Mutating a Minibinder Against Arabidopsis TPD1 Protein Homolog 1

The starting design is a helical minibinder of 68 residues: NEERDKRDIVKHDALVMEVYETIENNLPAAGKALADLKAAIDELPSSGLKIIFSSQLADLEEMYAQKQ

Its target is TPD1 protein homolog 1 from Arabidopsis thaliana, represented by this sequence: NDFEGSNDRRSIALKARSFVSINENRTALSRKLLLSPDIGDGTNRIGQDCSKDDIVLFQGSTNPLPSGVPSYTVEIFNSCVSDCNIAEIHVSCGWFSSVRLVNPRVFRRLDYDDCLVNDGQPLGPGQSLSFQYANSFSYPLSVASVSCF

In silico complex, binder last:
Amino acid sequence: NDFEGSNDRRSIALKARSFVSINENRTALSRKLLLSPDIGDGTNRIGQDCSKDDIVLFQGSTNPLPSGVPSYTVEIFNSCVSDCNIAEIHVSCGWFSSVRLVNPRVFRRLDYDDCLVNDGQPLGPGQSLSFQYANSFSYPLSVASVSCF
Amino acid sequence: NEERDKRDIVKHDALVMEVYETIENNLPAAGKALADLKAAIDELPSSGLKIIFSSQLADLEEMYAQKQ
């Protein structure tokens, strides 16, 4: 009676991720700062509470290499609307590999599941970087950590 | 095994960076940096890793040729 069961192509849509969307990265480094009024200058510290969520990462397919290997474009964007510069951006990247050379100053592997963006240098508010890589599959890239200034 | 691959990857990535940097900032040294990278790749056993690294080398060789 329910027809949609049987062929397992069921929604490979990634709604499955919805139940694992962690979660606990609230370790904003502003514990004391958040409440502490002992301040230097009295300015509120909210501008210093930028977080990895201010870095937005997009990935989409693009034309394959002439060899037929799939290719992907990645864009990394600092969506912060205040004056926050975000540096030391690390991306979870598995064992990232690309048949096409990626400019290592833009994006490079440091170790398993740890790739560095922009050679560690800041992206200012509204700035973005992009690159393309090629492999038989795309990597699930996500921002793992940042440093705010 | 995974540890050997990790060591090969770390070595490869350092050599790629050296080629990239010399092409940009010290072109007379880039030829040697490319030769060192090629030699390291040639020592790898046949594998998907070797195939990927060889493709990256070709890209770097093209960059070098365009800079003379």

All structures and binding effects here are computed, not measured.

On binder helix 1, K6, D13 and E24 form salt bridges with target D111, R109 and R105, while I9, M17 and Y20 rest against the target's surface. Helix 3 lies along the target loop from S98 to L101, hydrogen bonding to its backbone.

Step 1. I9->Q + Y20->A replaces an isoleucine against target W95 and R109 and a tyrosine against N103 and P104. Following these mutations, the binder is predicted to bind far less tightly. Q9 hydrogen bonds to both old partners, but A20 loses target N103, and binder E24 loses its salt bridge. The new polar bonds probably cannot repay the lost hydrophobic surface.

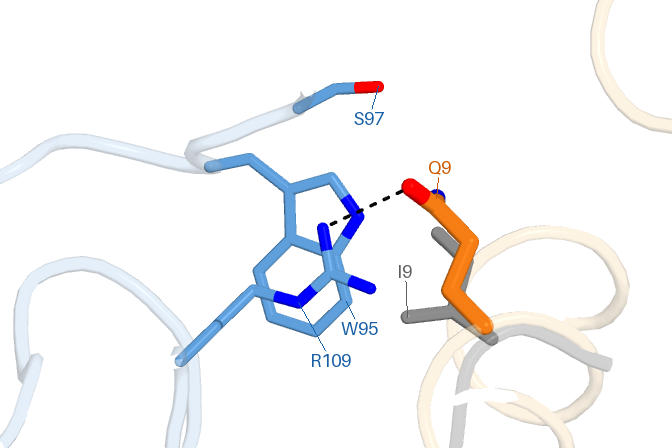
I9->Q near target W95, S97 and R109, with the old side chain gray, the new one orange and target residues blue. Each close-up shows one of several predicted models, with close polar atoms joined by dashes; the text follows the consensus of the predictions, so the two can differ.

Step 2. E24->D + S55->F + D59->W alters the partners of target R105, V99 and L101. In predicted binding, the variant is greatly impaired. The shorter D24 loses its salt bridge. Both rings touch the target loop, but only one backbone hydrogen bond replaces two, suggesting that bulk fits poorly here.

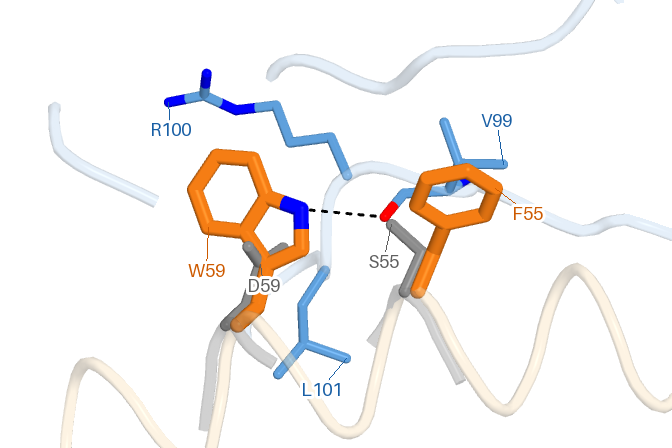
S55->F + D59->W beside target V99, R100 and L101.

Step 3. K6->H + D13->Y + M17->Y + E21->D changes the salt bridges to target D111 and R109, the packing against P104 and R108, and a marginal contact with R105. With these in place, the target is expected to be engaged far worse than by the starting design. No reliable pose emerges, though removing two charge pairs is a plausible cause.

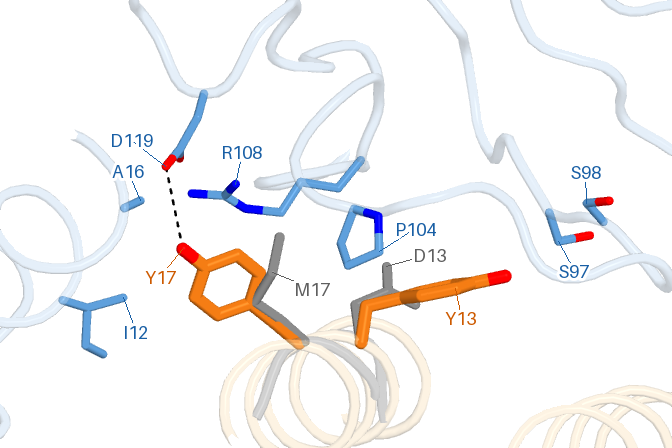
D13->Y + M17->Y, with the old binder overlaid on the new pose, near target S97, S98, P104 and R108.

Step 4. I9->E + E24->D + S55->Q + D59->Y replaces residues touching target W95, R109, R105, V99 and L101. Against the starting design, the variant is at a large predicted disadvantage. The pose shifts, and of the new residues only Y59 packs firmly, on target L101. Binder D13 also loses its salt bridge, so the damage seems widely spread.

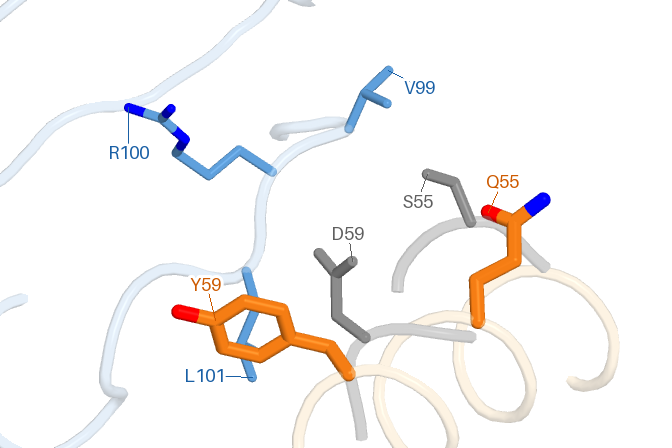
S55->Q + D59->Y beside target V99, R100 and L101.

Step 5. I9->W + E24->K + D59->V alters contacts with target W95, R109, R105 and L101. After this change, the binder is predicted to hold far less tightly. Its placement is uncertain, but lysine may repel target R105, and a valine side chain cannot hydrogen bond to the loop.

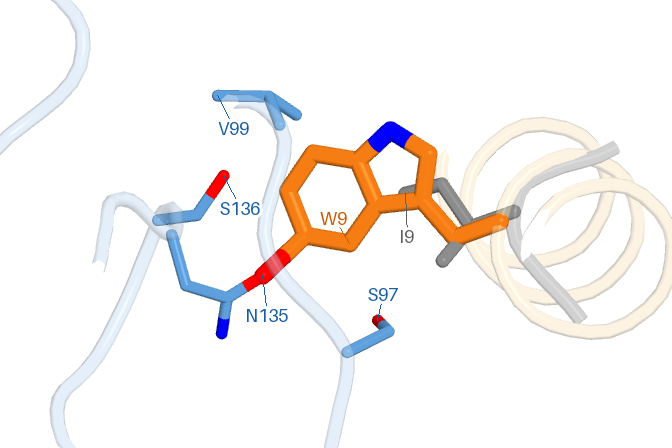
I9->W, overlaid on the new pose, near target S97, V99 and N135.

Step 6. M17->D + S55->G replaces a methionine against target P104 and R108 and a serine bonded to the V99 backbone. Predicted binding is improved, making this the best design so far. Both new residues only graze the target, but binder Q56 gains a backbone-to-backbone hydrogen bond with target V99. Glycine may let helix 3 settle closer, although neither mutation is tested alone.

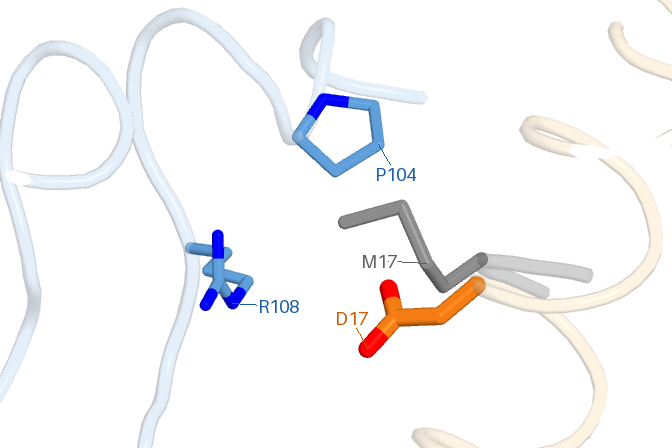
M17->D beside target P104 and R108.

Step 7. S46->N + G48->N changes a loop residue and one early in helix 3, neither in steady contact with the target. With both in place, modelled engagement is worse than for the best design so far. The asparagines make no steady contact either, while binder I9 loses target R109 and binder I52 loses target S97 and S98. The effect appears indirect.

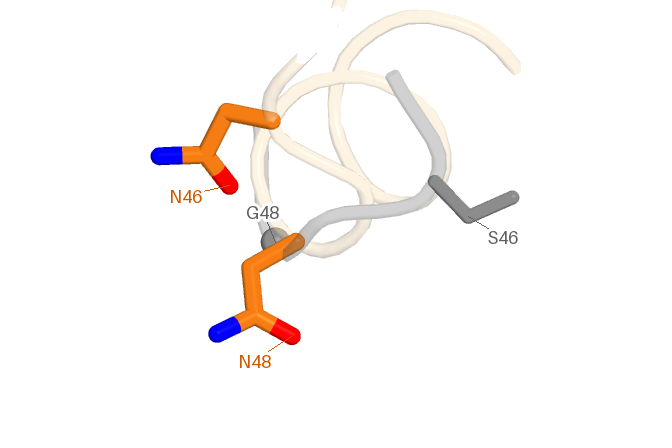
S46->N + G48->N, with no target residue close enough to draw.

Step 8. K6->F + Q56->Y + D59->Y replaces a lysine grazing target W95 and two residues bonded to the target loop's backbone, with D59 also pairing with target R100. The predicted advantage lies heavily with the best design so far. The variant has no dependable pose, perhaps because two large rings disrupt that polar network.

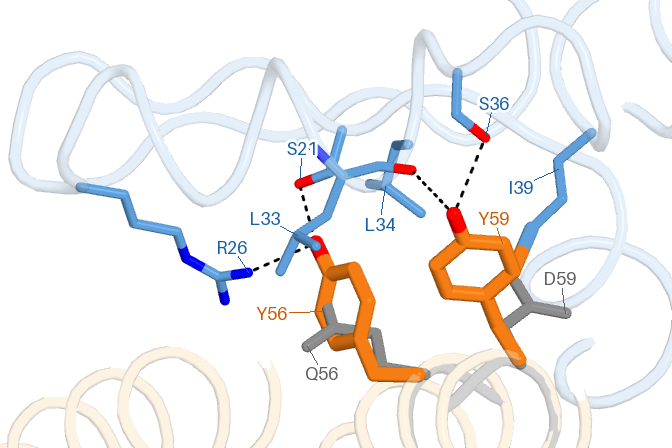
Q56->Y + D59->Y, overlaid on the new pose, near target R26, L33 and L34.

Step 9. I9->L + T22->I + S46->N + G48->N changes the residue against target W95 and R109 and three without steady contacts. Following these mutations, the binder is predicted to bind slightly more tightly, and all four are kept. L9 retains both partners and adds target F3, while binder E24 regains its salt bridge. Since the asparagines alone were unfavorable, L9 or I22 probably compensates.

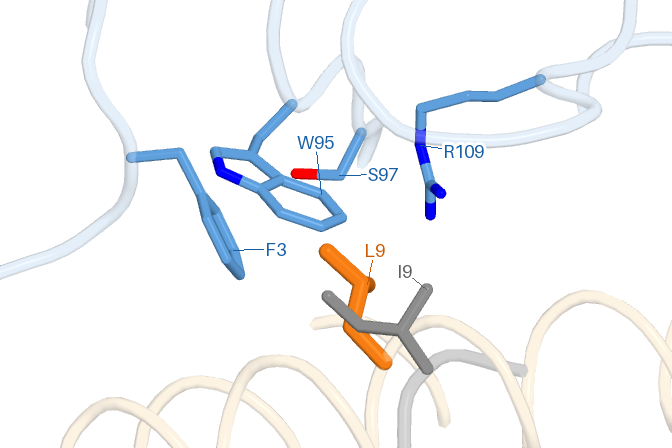
I9->L among target F3, W95, S97 and R109.

Step 10. D17->Y + G55->S + D59->S alters residues touching target P104, V99 (faintly), and R100 and L101. In predicted binding the variant is improved, and it becomes the best design so far. Y17 spans target P104 and R108, S55 restores its bond to the V99 backbone, and S59 keeps only packing against L101. A ring suits proline and arginine surfaces, so these gains plausibly outweigh the lost bonds of D59.

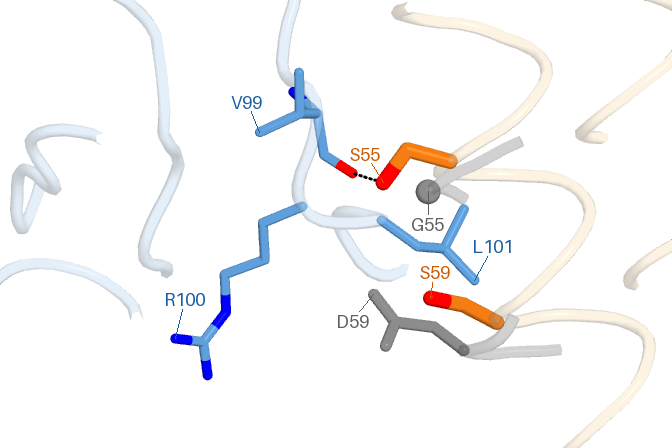
G55->S + D59->S beside target V99, R100 and L101.

Step 11. I52->T + S55->G shrinks the residues against target S97 and V99. With these in place, the target is predicted to be engaged about equally well, and neither is kept. T52 touches target S98 instead, and G55 only brushes V99. New hydrogen bonds from binder Q56 and S59 to the loop backbone may offset the one lost.

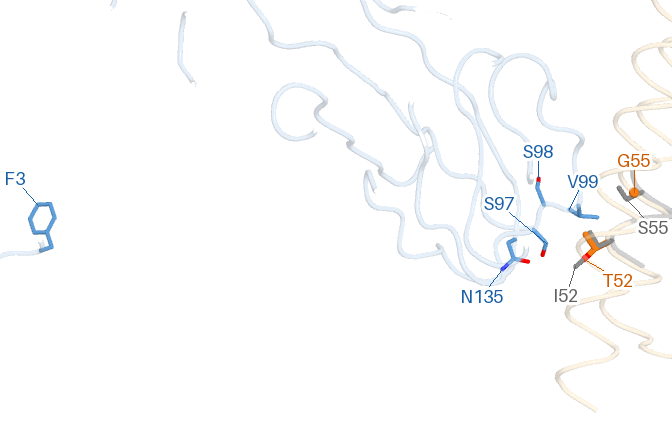
I52->T + S55->G near target S97, S98 and V99.

Step 12. K6->L + E21->Q + S55->W changes packing against target W95 and Y112, a salt bridge with R105, and the bond to V99. The computed comparison strongly favors the best design so far. L6 keeps both partners, but Q21 loses the salt bridge, and W55 meets target S67 and V99 without a hydrogen bond. Either polar loss could contribute.

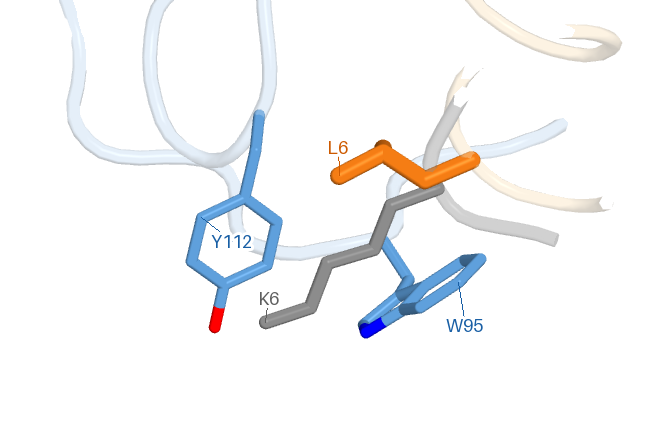
K6->L beside target W95 and Y112.

Step 13. D5->W + Y17->E + I52->F + L60->K replaces residues lying against target W95, P104, R108, S97 and L101. After these mutations, the binder is expected to bind far less tightly. It cannot be placed with confidence, and putting charges at two packing positions, 17 and 60, is one possible reason.

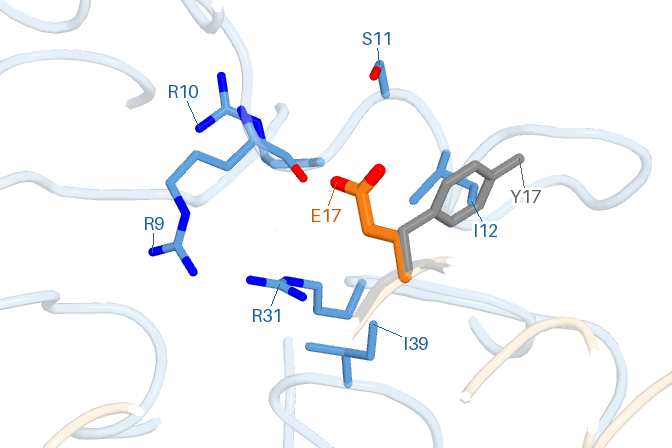
Y17->E, overlaid on the new pose, near target R9, R10 and R31.

Step 14. Y17->M + N48->E changes the ring on target P104 and R108 and a residue without steady contact. Predicted binding is severely impaired. M17 touches the same pair and E48 stays free, but binder E2 and D5 lose target W95, and binder K6 loses target Y112. The ring may help seat all of helix 1, though the added charge could also matter.

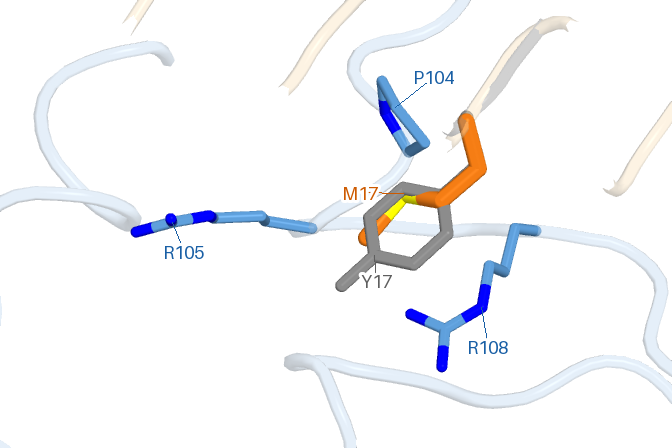
Y17->M near target P104, R105 and R108.

Step 15. Y17->D + Y20->F alters both tyrosines on target P104, of which the first also touches R108 and the second R105 and N103. With this pair in place, modelled engagement is far worse. F20 keeps its neighbors but loses the hydrogen bond to target N103, while D17 loses R108. The same early helix 1 contacts vanish as in step 14, which points toward position 17.

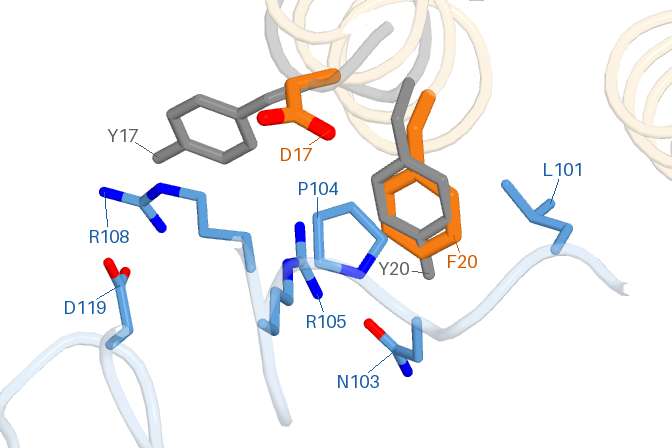
Y17->D + Y20->F near target N103, P104, R105 and R108.

Step 16. E21->D + L60->V shortens the partners of target R105 and L101. Against the best design so far, the prediction is roughly a tie, and the mutations are not carried forward. D21 keeps the salt bridge, while V60 scarcely reaches target L101. Charge seems to matter more than length at position 21.

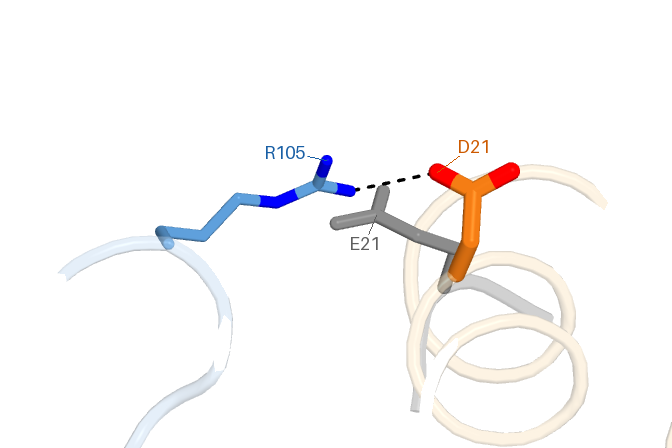
E21->D beside target R105.

Step 17. Y20->F + E43->Q removes the hydroxyl from the residue bonded to target N103 and changes a helix 2 residue without steady contact. Following this, the binder is predicted to bind about as tightly, and the best design so far stands. F20 lies against target N103, P104 and R105. The hydroxyl therefore seems dispensable, which implicates Y17->D in step 15.

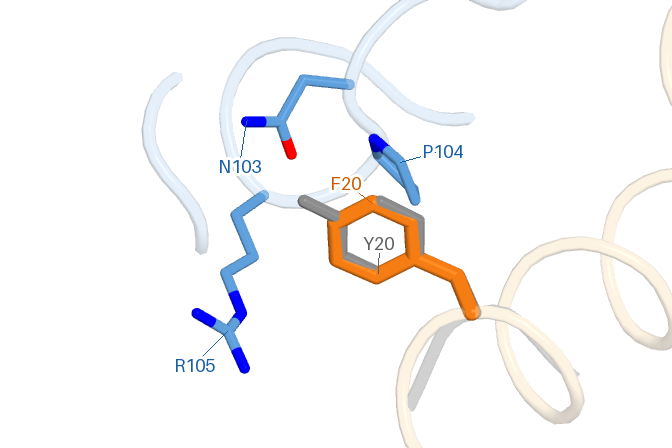
Y20->F beside target N103, P104 and R105.

Step 18. K6->Y + Y17->W enlarges the residues against target W95 and Y112, and P104 and R108. In predicted binding, the variant is slightly impaired. Y6 adds hydrogen bonds to target D111 and the Y112 backbone, and W17 also reaches target R105. However, binder E2, D5 and V10 lose packing, so the larger rings may displace their neighbors.

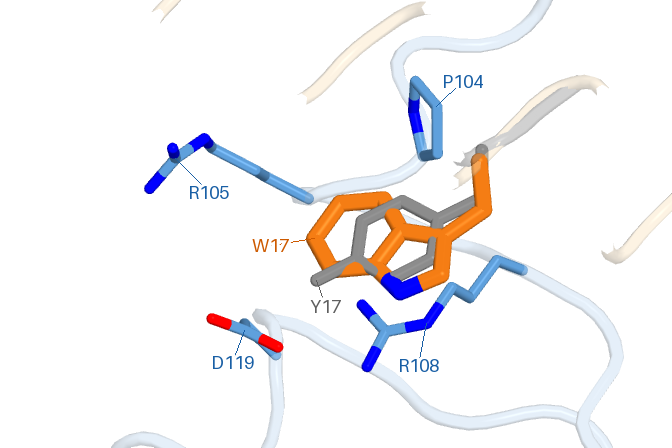
Y17->W near target P104, R105, R108 and D119.

Step 19. Y17->W + Y20->L replaces the rings covering target N103, P104, R105 and R108. With both in place, the target is predicted to be engaged worse than by the best design so far. W17 packs as in step 18, but L20 touches only target P104. Leucine probably covers this patch less well than a flat ring does.

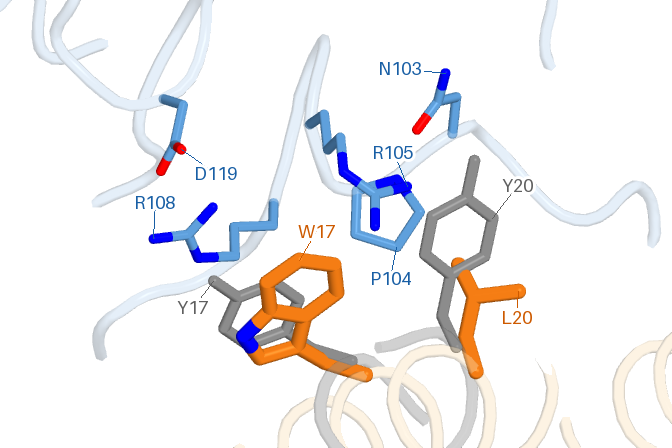
Y17->W + Y20->L near target N103, P104, R105 and R108.

The best design overall comes from step 10 and is predicted, with a confident interface, to bind far better than the start. It carries I9->L + M17->Y + T22->I + S46->N + G48->N + D59->S.

Its sequence is: NEERDKRDLVKHDALVYEVYEIIENNLPAAGKALADLKAAIDELPNSNLKIIFSSQLASLEEMYAQKQ

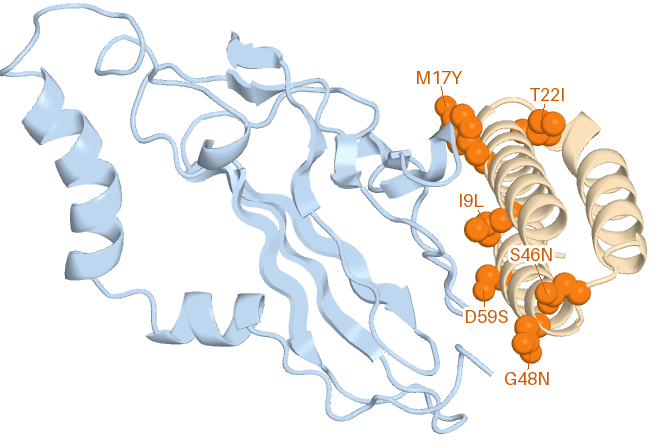
The final complex, with the target pale blue, the binder pale orange and side chains that differ from the start as orange spheres.

On helix 1, the predictions favor an aliphatic residue at binder position 9 against target W95 and R109, tyrosine at 17 over P104 and R108, and tyrosine or phenylalanine at 20 beside N103. Acidic side chains at 13 and 21 pair with target R109 and R105, and either acid serves at 21. The start of this helix is best kept seated on target W95 and Y112.

On helix 3, they favor a close approach to the target loop from S97 to L101, with serine or glycine at binder position 55, glutamine at 56, and serine or aspartate at 59. They argue against bulky residues at 55 or 59, polar residues at 9, and giving up the ring at 17 or 20, although each of these preferences is inferred from mutations made in combination.